A valine on a loop of the target, a carboxypeptidase regulatory-like domain-containing protein, lies where the starting nanobody's CDR1 and CDR3 meet. Every structure and mutation effect described here is a computational prediction, not a measurement.

Target: MTWITLFGVAIVVPALYHYPKAYATPVHAHDRACSVASLKGTYAFRRTGVNNVAGGPIAQIGIAVFNGDGTRGPIRTSRSTNGEIRDWTDVPPSGSYTVDPDCTGSFFDADGTKSNNVVVLDGGKRFFLLSVAPDTITVEEGHRFEGAD

Starting nanobody: QVQLVETGGGLVQTGGSLRLSCKASGRYFSSLALGWFRQAPGKERDFVAKIYRNGKFATYADSVKGRFTISRDNASNMVYLLMNNLKPEDTAVYYCAAGARGGYGILIEGEVDYWGQGTQVTVSS

Computed backbone of the complex, before any changes:
Amino acid sequence: MTWITLFGVAIVVPALYHYPKAYATPVHAHDRACSVASLKGTYAFRRTGVNNVAGGPIAQIGIAVFNGDGTRGPIRTSRSTNGEIRDWTDVPPSGSYTVDPDCTGSFFDADGTKSNNVVVLDGGKRFFLLSVAPDTITVEEGHRFEGAD
Amino acid sequence: QVQLVETGGGLVQTGGSLRLSCKASGRYFSSLALGWFRQAPGKERDFVAKIYRNGKFATYADSVKGRFTISRDNASNMVYLLMNNLKPEDTAVYYCAAGARGGYGILIEGEVDYWGQGTQVTVSS
């Protein structure tokens, strides 16, 4: 279907970019408040983007633990920064997080500085992060391990 | 993108003091966690001290706690290590280190993004 303006008839041809309402359904947002407890367990994550402070393009994967009480657990991660590989590294627990009833929240470093904004999805089974660090354009996605908590 | 240059190393007698300095080049200093590591002859590089980007939170290795003080000056892009009551076992090459994990990173050896070239500290008995 194509958007066309015709003589005497304004035909609104739905764009090829139709977005079903089911993607935006408020049922889960209405019915279930989030909290710090929504992020509890062990998650696989991936992060991509550009971190100019660290030297440029970055790709990263790992496993992160959240304690469900606003504290973060350990991380095991591997990354590439502009093609320089850091093999698997264990990172001790550090920092904290918040999650508001609307399922948005923030991550903080150990010194209290905000490092990311988070959106919690599917009752806590998934999350998206956006870095709020200066000169950093990265996003991260996390998925909780089924039965591995 | 960030370069770190250490100065202030040298020879000092047991019980003496030194202050190491590290100048960071580049525009990202205030976004870095900064720290010091050291490598004694024949040994692996060990953590000494780190200071987070806000300058108010610092941690130390047990072997230097109470004797060493890390500080940073964001206006001059400097990080310092004041070393008091030096002992022969403090003899090492000292490295300035910087981390930018998420822009506000945790400074551990596996997550250091930038290393200086090192400065020798020798403590004579």

Numbering runs sequentially along each chain, without an antibody scheme. The valine is target V53, and all mutations are in the binder. Each candidate is built on, and compared with, the working design, the best so far.

## Candidate 1: S31R + G102D

S31 in CDR1 rests on target V53, while G102 in CDR3 only grazes target R47 and N51. Predicted affinity increases, and both mutations are kept. R31 adds a salt bridge to target D135. D102 pairs with target R47 and hydrogen-bonds to S131 and T138. Both probably supply complementary charge, though their shares cannot be separated.

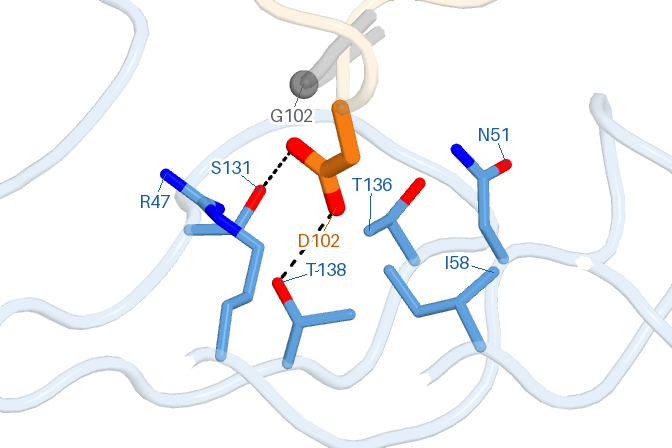
G102D near target R47, S131 and T138, with the old residue gray, the new orange and the target blue. Each close-up shows one of several predicted models, with close polar atoms joined by dashes; the text follows the consensus of the predictions, so the two can differ.

## Candidate 2: G110D + Y114F

In CDR3, G110 skims target R86 and T89, and Y114 hydrogen-bonds to the backbone of target V53, A54 and G55. The candidate ranks lower. F114 still lies against that loop but has no hydroxyl to bond with it, and binder E111 loses its salt bridge to target R79. These losses may outweigh D110's backbone bond to target R86.

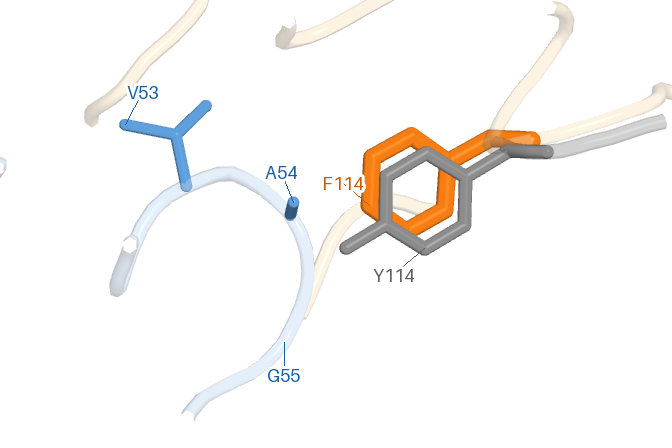
Y114F beside target V53, A54 and G55.

## Candidate 3: F57P + I108Y + Y114M

F57 in CDR2 covers target A110 and D111, I108 in CDR3 contacts target T89 and V91, and Y114 holds the target's V53 loop. Predicted binding is far weaker, with no reliable pose. A constrained backbone, added bulk or the missing tyrosine could each be responsible.

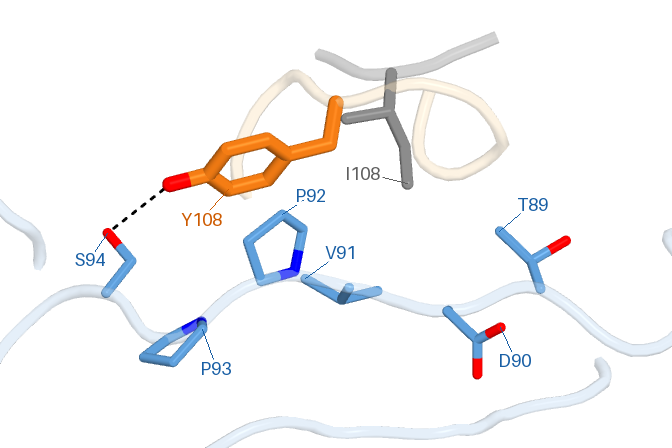
I108Y near target T89, V91 and P92.

## Candidate 4: A100G + D102N

A100 in CDR3 sits against target V53 and A54, and D102 engages target R47, S131 and T138. The pair is predicted to destabilize the complex. Both new residues make only glancing contact, and binder R31 loses its bridge to target D135. Removing a packed methyl group and a paired charge plausibly loosens CDR3.

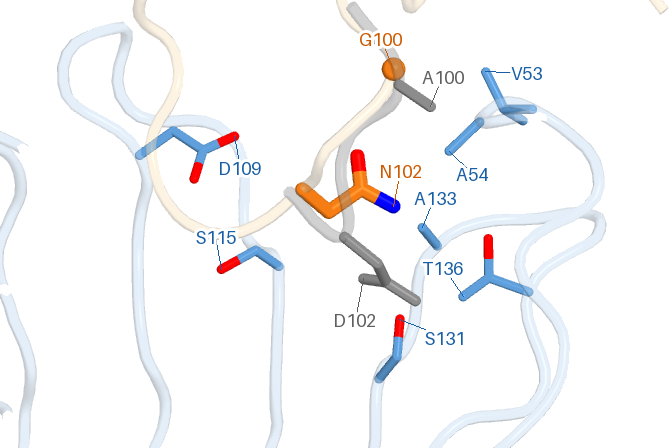
A100G + D102N with target V53, A54, S131 and T136.

## Candidate 5: Y114S

Only Y114 changes, the residue that packs against target A54 and bonds to the surrounding backbone. Predicted affinity decreases sharply, and the model finds no dependable pose. Serine retains a hydroxyl, but probably cannot reach the loop or replace the ring's packing.

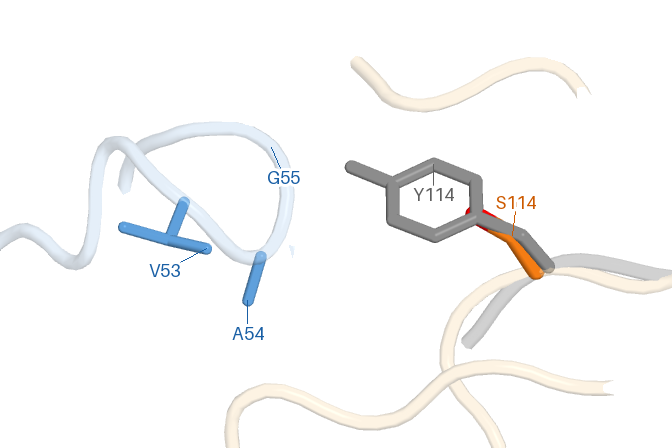
Y114S beside target V53, A54 and G55.

## Candidate 6: Y28H + V112D

Y28 in CDR1 lies across target N52, V53 and D135, while V112 in CDR3 bonds to target R86 through its backbone. This candidate ranks far lower and has no trustworthy pose. The smaller ring may cover the target poorly, or the new charge may disturb CDR3.

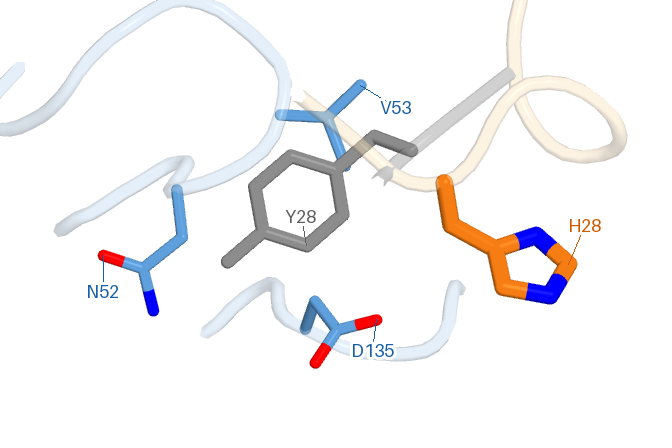
Y28H overlaid on the working design's pose, near target N52, V53 and D135.

## Candidate 7: I108V

I108, which leans on target T89 and V91, is shortened by one carbon. Predicted binding is stronger, and V108 joins the working design. It only brushes the target, but binder N54 regains contact with target D111, and binder R101 bonds to target Q60. The smaller side chain may let the loops settle, though local contacts do not explain the gain.

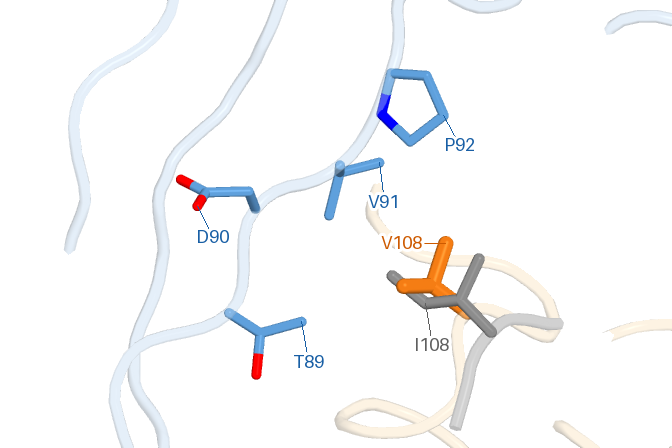
I108V near target T89, D90, V91 and P92.

## Candidate 8: F57S + Y114N

F57 contacts target A110 and D111, and Y114 holds target V53 and A54. Predicted affinity decreases. S57 keeps only target D111, and N114 makes no lasting contact. Losing the tyrosine is a likely cause, but the contacts leave unclear why the drop is milder than with Y114S.

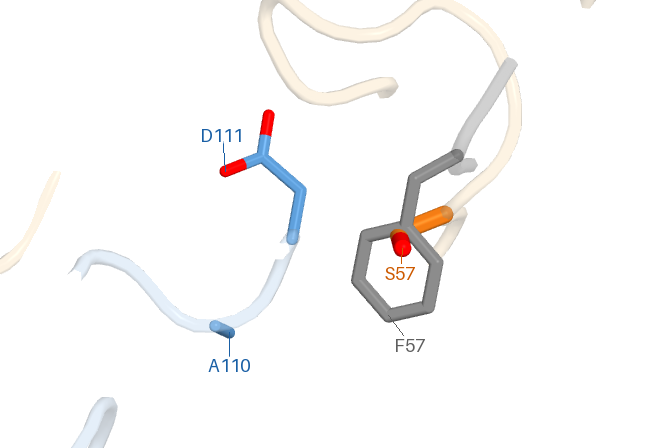
F57S beside target A110 and D111.

## Candidate 9: Y52H + G103W + E111Q

Y52 in CDR2 rests on target A110 and D111. In CDR3, G103 makes a backbone bond to target R72, and E111 pairs with target R79. Predicted binding is essentially unchanged, so the working design stays. W103 spreads over target R47, R72 and L129, H52 bonds to target D111, and Q111 trades the salt bridge for hydrogen bonds. Gains and losses may cancel.

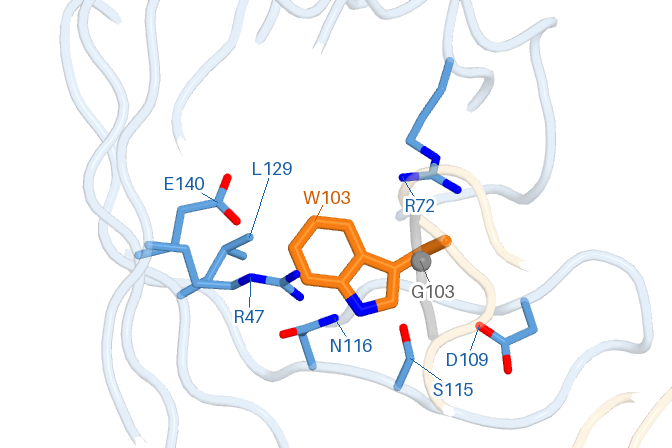
G103W among target R47, R72, N116 and L129.

## Candidate 10: Y114W

Y114, bonded to the backbone of target V53 and packed against A54, receives a larger ring. The mutation is predicted to destabilize the complex greatly. W114 hardly meets the loop, and binder L32 loses contact with target V53. Aromatic character alone seems insufficient: tyrosine's shape and hydroxyl probably matter together.

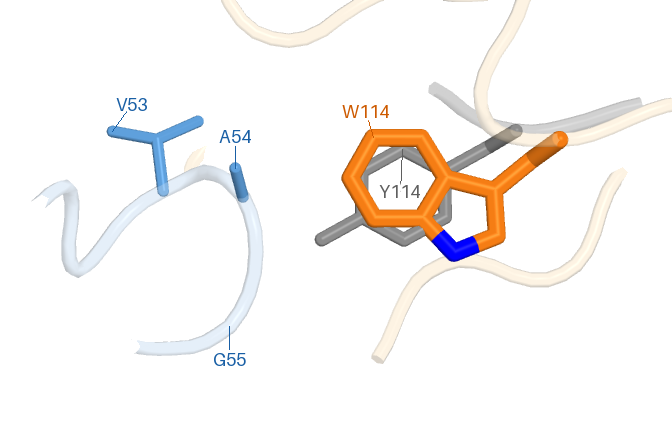
Y114W beside target V53, A54 and G55.

## Candidate 11: I106E + E111L

In CDR3, I106 has only passing contact with target D109, while E111 forms a salt bridge with target R79. The candidate ranks higher and becomes the working design. E106 hydrogen-bonds to target S94, despite the like charge of D109 nearby. L111 retains the backbone bond to target R79 and packs against T77, R86 and T89. Nonpolar packing may make up for the lost bridge.

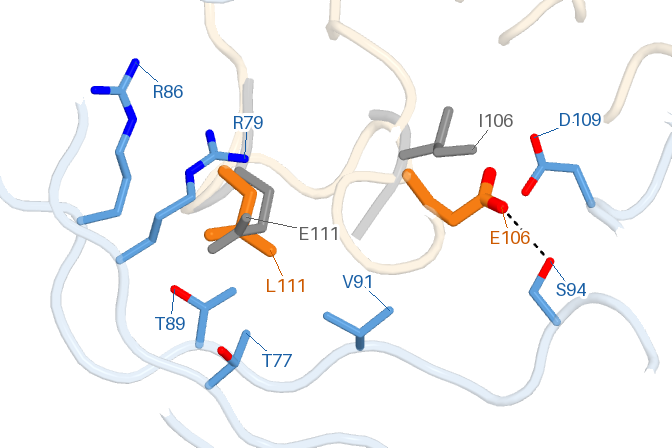
I106E + E111L with target T77, R79, R86, T89 and S94.

## Candidate 12: A33I + F57T + G103Y

A33 in CDR1 has no consistent target contact, F57 covers target A110 and D111, and G103 bonds to target R72 through its backbone. Together the mutations are predicted to stabilize the complex, and all carry forward. I33 stays off the target, and T57 retains target D111. Y103 nestles against target F45, I75 and L129 and hydrogen-bonds to E140. That match to a nonpolar patch with a polar edge is the likeliest contributor, although it is not tested alone.

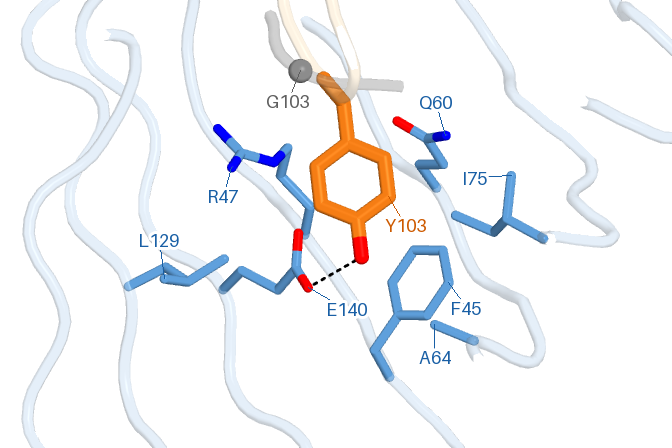
G103Y among target F45, I75, L129 and E140.

## Candidate 13: R101D + G110N

R101 in CDR3 lies near target R47 and R79, both also positive, and G110 skims target R86 and T89. Predicted affinity increases, and the working design takes both mutations. D101 makes little contact, N110 rests on target T89, and binder D102 adds a backbone bond to target R47. Relief of charge repulsion is a plausible explanation.

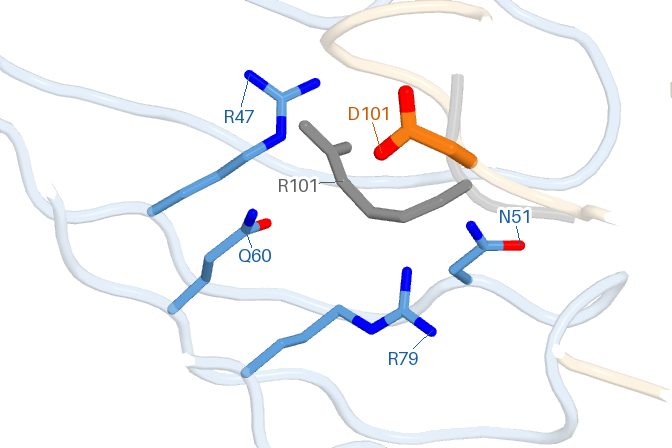
R101D near target R47, N51, Q60 and R79.

## Candidate 14: Y52L + D102A + G105D

Y52 contacts target A110 and D111, D102 bonds to target R47, N116, S131 and T138, and G105 in CDR3 grazes target D109. Predicted binding is weaker. L52 keeps the same partners and D105 bonds to target S94, but A102 loses the aspartate's polar network. Binder D101 now pairs with target R47, apparently without compensating.

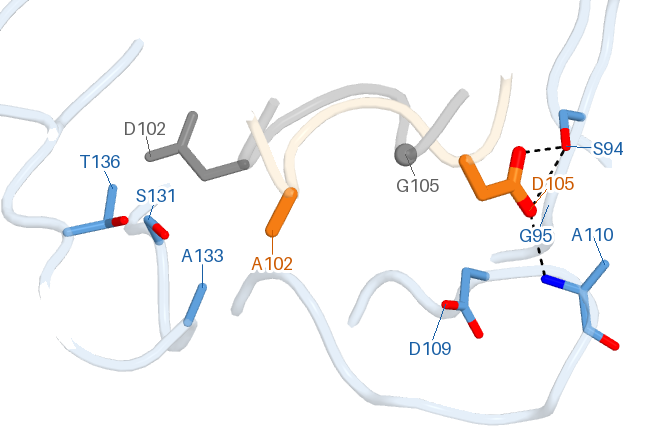
D102A + G105D with target S94, D109, S131 and T136.

## Candidate 15: G105D

G105, just within reach of target D109, now changes alone. The candidate ranks about level and is not adopted. D105 bonds to target S94 and the A110 backbone, but sits near negative D109, and binder E106 loses its own bond to target S94. These effects may balance, which points to Y52L or, more plausibly, D102A for the previous drop.

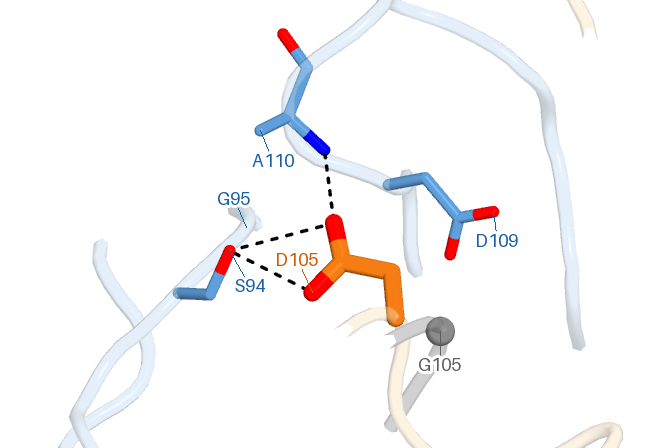
G105D near target S94, D109 and A110.

## What the target wants

Candidate 13 is the best overall, with far stronger predicted binding than the start and a confidently modelled interface. It carries S31R + A33I + F57T + R101D + G102D + G103Y + I106E + I108V + G110N + E111L.

Final nanobody: QVQLVETGGGLVQTGGSLRLSCKASGRYFSRLILGWFRQAPGKERDFVAKIYRNGKTATYADSVKGRFTISRDNASNMVYLLMNNLKPEDTAVYYCAAGADDYYGELVENLVDYWGQGTQVTVSS

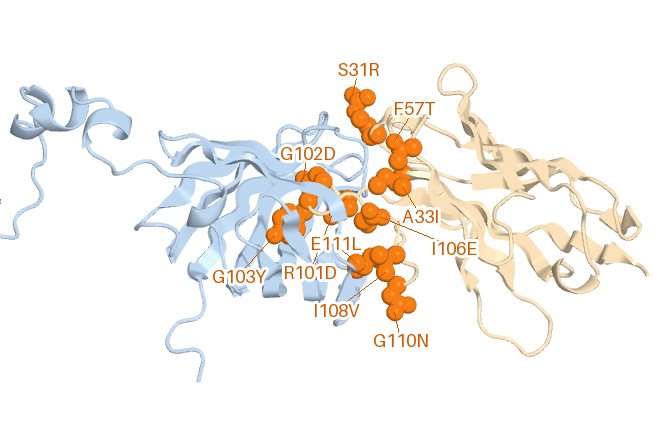
The final complex, with the target pale blue, the binder pale orange and mutated side chains as orange spheres.

At the target's V53 loop, the predictions favor tyrosine at binder 114, whose ring and hydroxyl suit the exposed backbone. Binder Y28 and A100 pack alongside, and binder R31 pairs with target D135.

On the target's strands, they favor aspartate at binder 102 for target R47, S131 and T138, and tyrosine at binder 103 for target F45, I75, L129 and E140. Binder L111 packs by target R86 and T89, while binder D113 pairs with target R79. Smaller roles suit a compact valine at binder 108 and a hydrogen-bond partner for target S94 at binder 106. Most of these preferences rest on combined mutations or retained contacts; only positions 108 and 114 show an effect in isolation.

The predictions argue against replacing binder Y114, removing the charge at binder 102 or, more tentatively, placing a positive side chain at binder 101 near the target's arginines. An extra acid beside target D109 brings no predicted benefit, even when it adds hydrogen bonds.